# Substitutions at the interface of an antibody Fv and an ACT domain-containing protein

The starting design was an antibody Fv modelled against the strands and adjoining loops of an ACT domain-containing protein from Intrasporangiaceae. Each reported effect rests on a computed assessment of a predicted structure; nothing was measured.

Target sequence: MATRAFVVPGAAEGATVLEVRSRDRVGLLYDLGRCLAAAGLSVRSAHIATYAGQTLDTFYLTEPRGGQLSPGRVAATVAAVIDCCDG

Starting design: VH: EVQLVESGGGLVQPGGSLRLSCAASGFDFDLYYMHWVRQAPGKGLEWVAYINPNSGVTSYADSVKGRFTISADTSKNTAYLQMNSLRAEDTAVYYCARSPMFPTETVKDYDLDTLDYWGQGTLVTVSS VL: DIQMTQSPSSLSASVGDRVTITCRASQSISNYLAWYQQKPGKAPKLLIYSASSLQSGVPSRFSGSRSGTDFTLTISSLQPEDFATYYCQQDYQFPYTFGQGTKVEIK

Backbone model:
Amino acid sequence: MATRAFVVPGAAEGATVLEVRSRDRVGLLYDLGRCLAAAGLSVRSAHIATYAGQTLDTFYLTEPRGGQLSPGRVAATVAAVIDCCDG
Amino acid sequence: EVQLVESGGGLVQPGGSLRLSCAASGFDFDLYYMHWVRQAPGKGLEWVAYINPNSGVTSYADSVKGRFTISADTSKNTAYLQMNSLRAEDTAVYYCARSPMFPTETVKDYDLDTLDYWGQGTLVTVSS
Amino acid sequence: DIQMTQSPSSLSASVGDRVTITCRASQSISNYLAWYQQKPGKAPKLLIYSASSLQSGVPSRFSGSRSGTDFTLTISSLQPEDFATYYCQQDYQFPYTFGQGTKVEIK
């Protein structure tokens, strides 16, 4: 199963909401956390759902100073998250 | 058998309010996103709103933001659209539709965000 | 917002004809493109997802393809029950957006 990551615009005040759908595996959430930190982002909170070996994770992301991710960072973050989950 | 049944449409004056319901059955409601899509008479389709019933995350079209609220009650397998400050341009048939959160027999791994089942629609008319 | 430009807006064809409908996205949407059929007075029905994957229960005369940001729905041999309006829709990012529709009339 290919990973999908997408932004839900306007879903939160002061944070960018990213939904990530992937095949679950040992270490996936740890790898995602490292990936997001390496991208220079803070995770304000997350919601995790799993079903039949698949995961749907909702991340509330901020820039290090707080606030929404800048537009250029959104695209890079989506790509990095996909690579991280598939890697 | 999958069913989505919309209700709550009707005639309302500008500035008024309506609450639409979408009663779901025949599938596990917790495994699907819920959407509202509308179609003005003789016109095309316009996506209106989305909800993830598990996380509570929502998204709206700009045309309805601030006036409409989508919600879901998983204990009743029902999605709702609260429509406030209605305008003439909100006149449309309102469809509820679902998209899978996880792969299904009918929608495979690669594009789970398709609207794979639609209700019959309910007509909202906003007129003086 | 991602604009979906669909063409033609309408067409007339005979039973047995090959029919082609196109949809262009205003930016890359990968394969996140669906096709719906809507008959008068009815809700839309999913035909194609992921640009080219046939939904279960949909006749094999329907097919979808992608070339960059151009997407095509093809009906290989038009049948009387295919009289309908067809919509493309991107589900790459919110807000989801539809093409304006193509009405197919059988003559």

Binder residues are marked HC (heavy chain) or LC (light chain), and numbering is sequential along each chain.

At the centre of the interface, HC Tyr33, HC Tyr50 and HC Asn52 hydrogen-bonded to target Glu19. In CDR-H3, HC Met101 and HC Phe102 covered target Leu56, while HC Asp113 formed salt bridges with target Arg4 and Arg21. The light chain met the target's N-terminal stretch at Arg4, Phe6, Val8 and Pro9. Each mutant was built on and compared with the template, the best design up to that point.

## The central strands and N-terminal edge

HC Asn52→Thr replaced a side chain that hydrogen-bonded to target Glu19. The mutant was predicted to bind far worse and could not be placed reliably on the target. The shorter reach and branched shape of threonine may have fitted this site poorly.

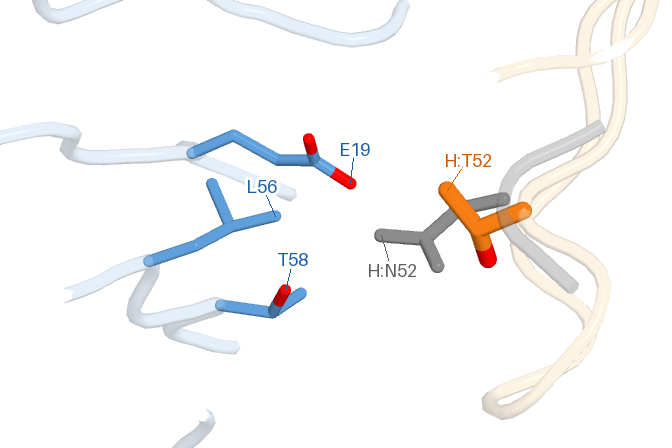
HC Asn52→Thr is overlaid on the template's pose, with the old side chain in gray, the new one in orange, and target Glu19, Leu56 and Thr58 in blue. These views use one predicted model apiece and draw its polar contacts as dashes; a bond that most other predictions lack is treated as absent in the text.

HC Leu112→Phe enlarged a residue that rested against target Arg21. Predicted affinity decreased. No dependable binding geometry emerged, so crowding by the rigid ring remained only a possible explanation.

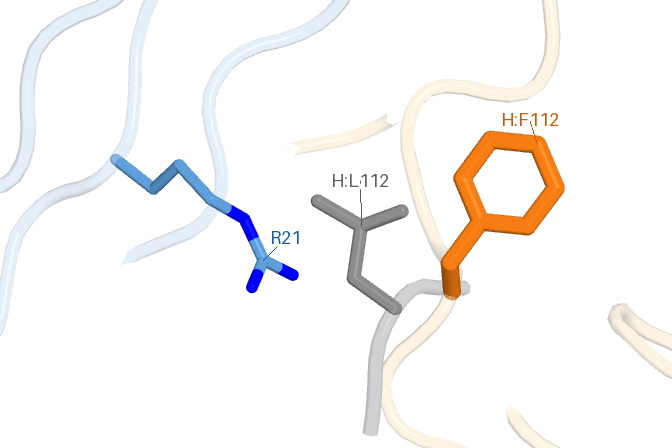
HC Leu112→Phe is shown with target Arg21.

HC Asp109→Asn + LC Tyr32→Ile altered residues lying against target Met1 and Arg4, respectively. This mutant was expected to be a weaker binder, and its placement was uncertain. Losing either a negative charge near an arginine-bearing surface or an aromatic face beside target Arg4 could have been responsible.

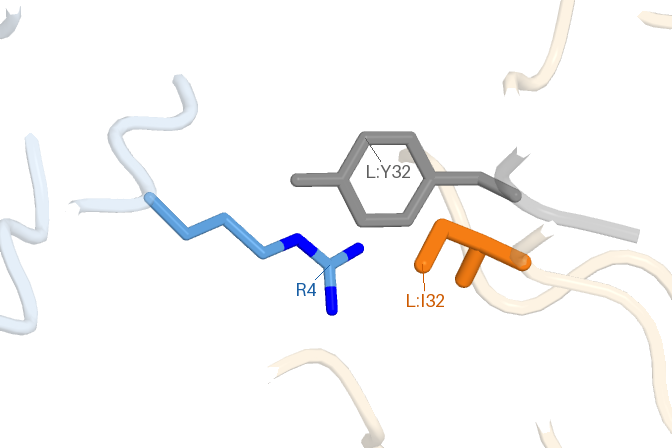
LC Tyr32→Ile is shown with target Arg4.

In HC Val57→Asn + HC Phe102→Thr, the original valine touched target Val8 and Val17, and the phenylalanine lay across target Tyr51, Gln54, Thr55 and Leu56. Predicted affinity was far lower, with no reliable model of the complex. The polar replacements probably gave up hydrophobic packing, although their separate effects were unknown.

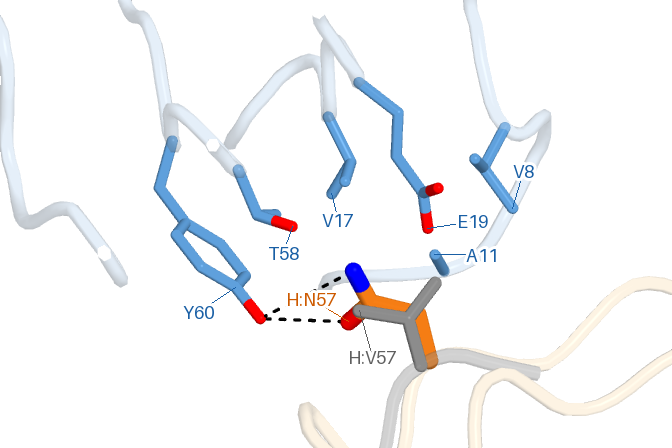
HC Val57→Asn is shown with target Val8, Ala11, Val17, Glu19, Thr58 and Tyr60.

HC Tyr33→Arg exchanged a residue that hydrogen-bonded to target Glu19 and Arg21 and leaned on Leu56. Predicted affinity increased greatly, and the mutant became the template. The new arginine formed a salt bridge with target Glu19, which apparently outweighed its closeness to the positive charge of target Arg21. Elsewhere, HC Phe102 gained contact with target Ala49 and HC Asp113 with target Phe6, while LC Phe94 lost its packing against target Val8 and Pro9.

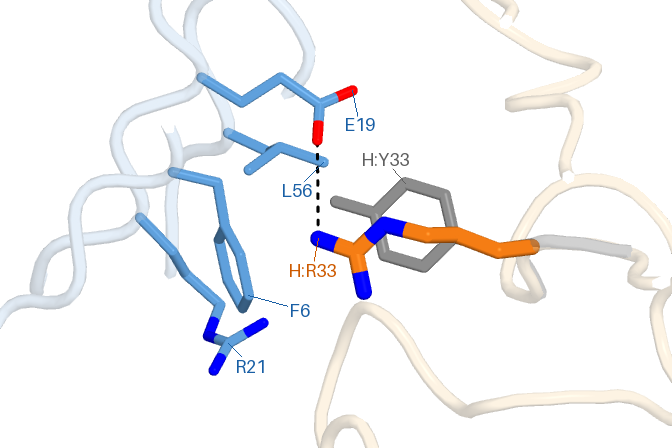
HC Tyr33→Arg is shown with target Phe6, Glu19, Arg21 and Leu56.

## The light-chain loops and the base of CDR-H3

HC Thr114→Asp + LC Tyr96→Trp changed a threonine with no persistent target contact and a tyrosine that only grazed target Phe6. The pair was expected to enhance affinity and was carried forward. Neither new residue engaged the target consistently, although HC Leu112 now reached target Met1. The benefit may have been indirect, through loop shape or overall charge.

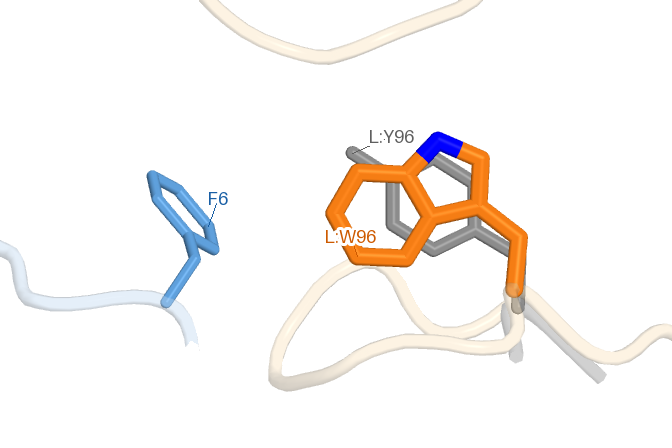
LC Tyr96→Trp is shown with target Phe6.

In HC Leu115→Phe + LC Ser30→Asp + LC Asp91→Val, only LC Asp91 had a regular target contact, a hydrogen bond from its backbone to Arg4. The mutant was predicted to bind worse. That bond persisted and the other two positions gained no lasting contact, so the contacts did not explain the decline.

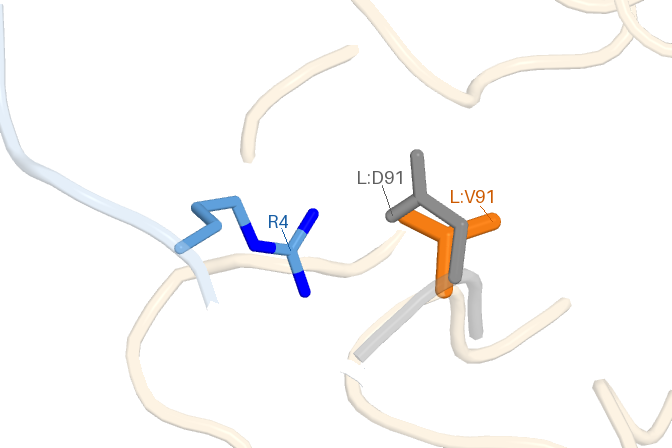
LC Asp91→Val, from the triple mutant, is shown with target Arg4.

LC Asp91→Val was then made alone, at the position whose backbone bonded to target Arg4. Predicted affinity was essentially unchanged, and the template was retained. Valine kept the bond, as is plausible for a main-chain interaction.

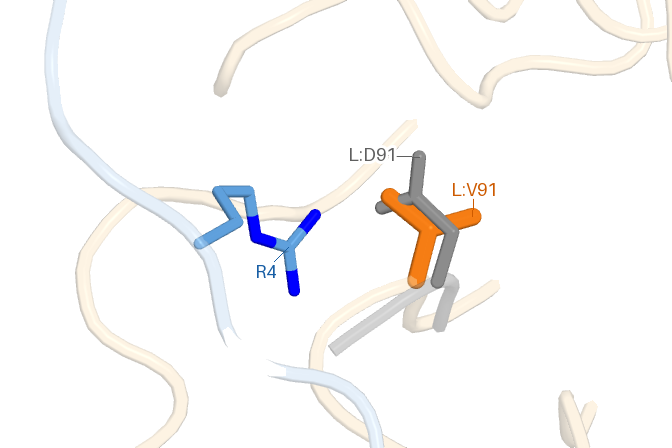
The single substitution LC Asp91→Val is shown with target Arg4.

LC Asp91→Val + LC Phe94→Tyr combined that substitution with an added hydroxyl on the ring touching target Phe6. Predicted affinity was lower. Both positions kept their contacts, but the backbone of HC Met101 lost its hydrogen bond to target Arg21. Because valine alone had been neutral, the tyrosine or the combination was the likely cause.

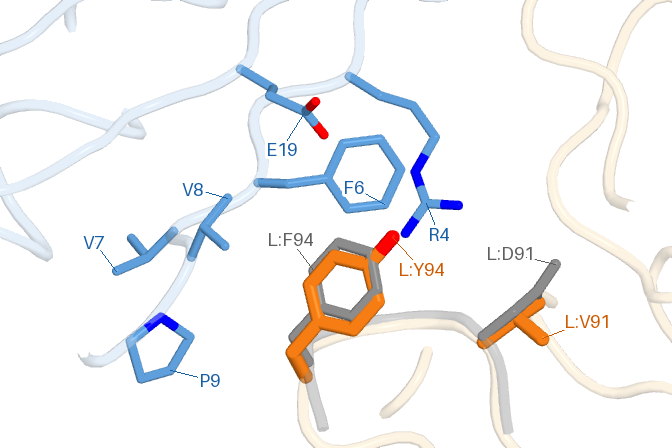
LC Asp91→Val + LC Phe94→Tyr is shown with target Arg4, Phe6, Val7, Val8, Pro9 and Glu19.

## CDR-H2 and CDR-L3

HC Asn54→Asp + HC Tyr110→Asp + LC Asp91→Val involved, respectively, a hydrogen-bond partner of target His47, a residue without sustained target contact, and the backbone partner of target Arg4. The mutant was predicted to bind better and became the template. Both hydrogen bonds remained, and HC Asp110 found no regular partner. Aspartate may have suited the histidine, or the redistributed charge may have complemented the target's arginines, but no single substitution could be credited.

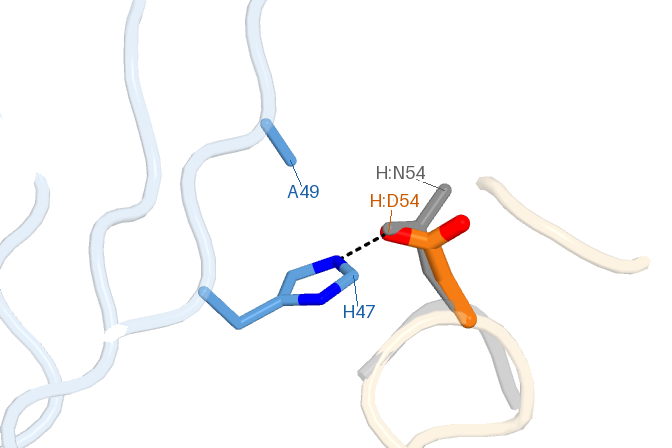
HC Asn54→Asp is shown with target His47 and Ala49.

HC Leu115→Phe + LC Phe94→Tyr changed a leucine lacking stable target contact and a ring that, in this template, touched target Phe6 and Val8. The mutant was predicted to bind about equally well and was not adopted. The tyrosine also reached target Pro9, while HC Asp113 lost contact with target Phe6. These shifts may have offset each other, and the tyrosine's effect seemed to depend on its background.

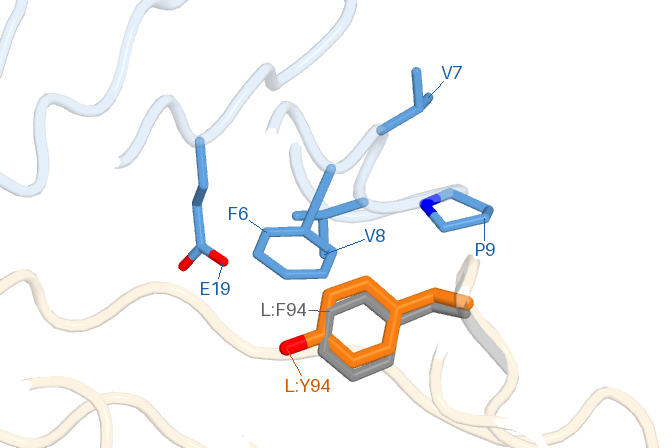
LC Phe94→Tyr is shown with target Phe6, Val7, Val8, Pro9 and Glu19.

HC Asn52→Arg lengthened a residue that by now only brushed target Glu19 and Leu56. It was expected to reduce affinity. The arginine formed a salt bridge with target Glu19, lay against Leu56, and hydrogen-bonded to the target's Thr58 and Leu56 backbone. However, HC Tyr50 lost its bond to target Glu19, HC Asp54 its bond to target His47, and HC Asp113 its contact with target Phe6. With HC Arg33 already paired to the glutamate, a second arginine probably displaced useful interactions. As with threonine, the site seemed to accommodate asparagine better.

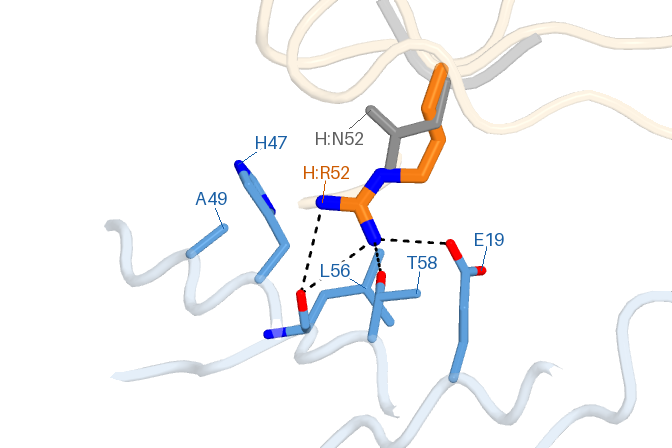
HC Asn52→Arg is shown with target Glu19, His47, Ala49, Leu56 and Thr58.

LC Gln93→Ser shortened a side chain in marginal contact with target Arg4. Predicted affinity stayed about the same, and the template stood. Serine made no consistent contact, suggesting that the glutamine had contributed little.

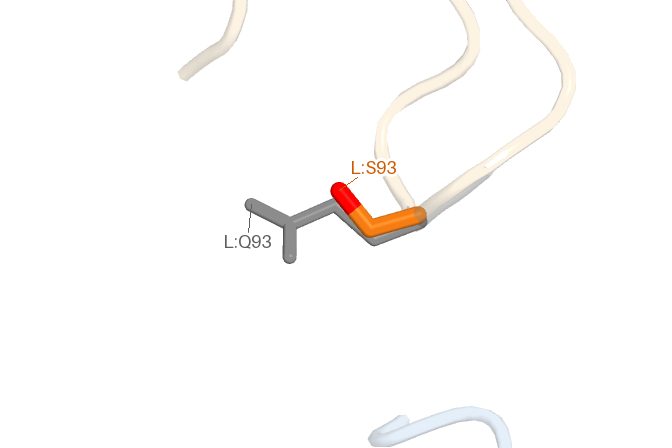
LC Gln93→Ser is shown, with no target residue near enough to draw.

## CDR-H3 and the neighbouring light chain

HC Met101→Ser replaced a residue that covered target Leu56 and bonded through its backbone to target Arg21. The mutant was expected to be a much weaker binder. Serine scarcely reached either partner, HC Arg33 lost its salt bridge with target Glu19, and HC Asp113 no longer rested on target Phe6. New packing of HC Asp54 on target His47 and HC Phe102 on target Thr50 did not compensate. Methionine's nonpolar bulk probably supported the surrounding polar network.

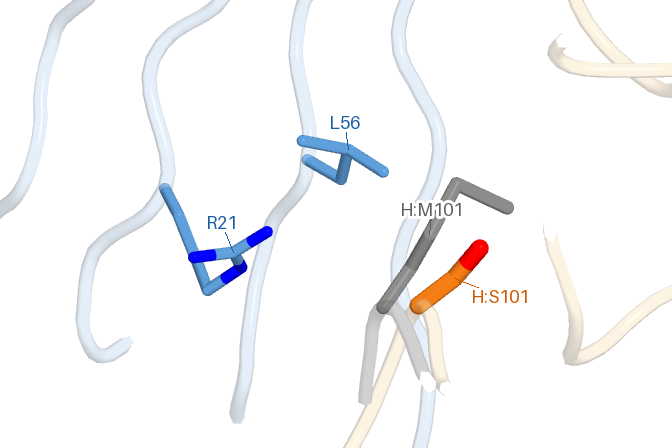
HC Met101→Ser is shown with target Arg21 and Leu56.

In HC Leu115→Phe + LC Ser30→Asp + LC Phe94→Tyr, only LC Phe94 had steady target partners, Phe6 and Val8. Predicted affinity was similar to that of the template, which was kept. The tyrosine again added target Pro9 as HC Asp113 lost target Phe6, possibly an even trade, and the other new residues made no lasting contact.

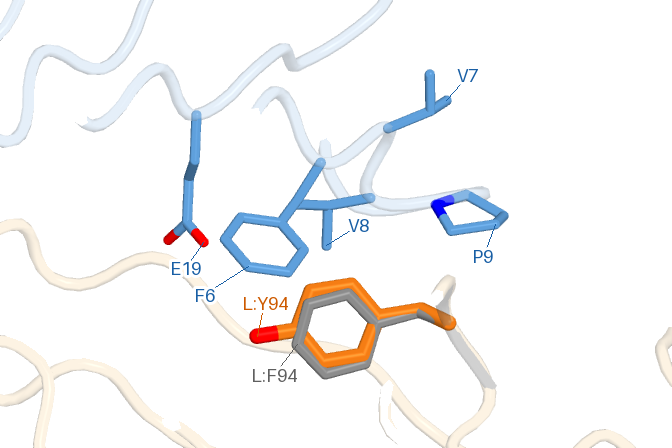
LC Phe94→Tyr, from the triple mutant, is shown with target Phe6, Val7, Val8, Pro9 and Glu19.

## The interface as a whole

The best design carried HC Tyr33→Arg + HC Asn54→Asp + HC Tyr110→Asp + HC Thr114→Asp + LC Asp91→Val + LC Tyr96→Trp. It was predicted to bind far better than the starting design. In its confidently modelled interface, LC Trp96 lay against target Phe6, and HC Ser59 hydrogen-bonded to the backbone of target Pro9.

Final design: VH: EVQLVESGGGLVQPGGSLRLSCAASGFDFDLYRMHWVRQAPGKGLEWVAYINPDSGVTSYADSVKGRFTISADTSKNTAYLQMNSLRAEDTAVYYCARSPMFPTETVKDDDLDDLDYWGQGTLVTVSS VL: DIQMTQSPSSLSASVGDRVTITCRASQSISNYLAWYQQKPGKAPKLLIYSASSLQSGVPSRFSGSRSGTDFTLTISSLQPEDFATYYCQQVYQFPWTFGQGTKVEIK

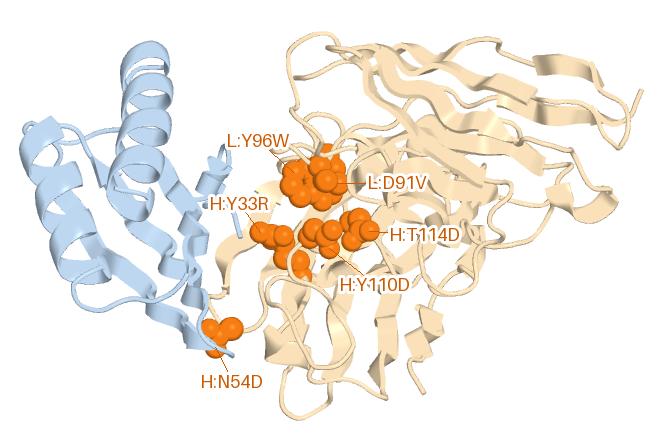
The final complex is shown with the target in pale blue, the binder in pale orange, and side chains that differ from the start as orange spheres.

The predictions favored complementary charges beside hydrophobic packing. Target Glu19 was best served by HC Arg33, the only substitution shown to raise predicted affinity on its own, alongside a hydrogen bond from HC Tyr50. The acidic HC Asp113 paired with target Arg4 and Arg21. A long nonpolar side chain was favored at HC 101, next to the aromatic HC Phe102 over target Leu56, while HC Val57 covered target Val8 and Val17. Light-chain aromatics at positions 32, 94 and 96 lined the target's N-terminal stretch. Aspartates at HC 54, 110 and 114 appeared in favorable combinations but were never tested alone, and LC 91 and LC 93 each tolerated a different side chain.

The predictions disfavored serine at HC 101, phenylalanine at HC 112, and either threonine or arginine in place of HC Asn52. They also disfavored making HC 57 and HC 102 polar together, or jointly removing the charge at HC 109 and the ring at LC 32. Added contacts brought no predicted gain at HC 52 or LC 94, where they were accompanied by the loss of existing ones.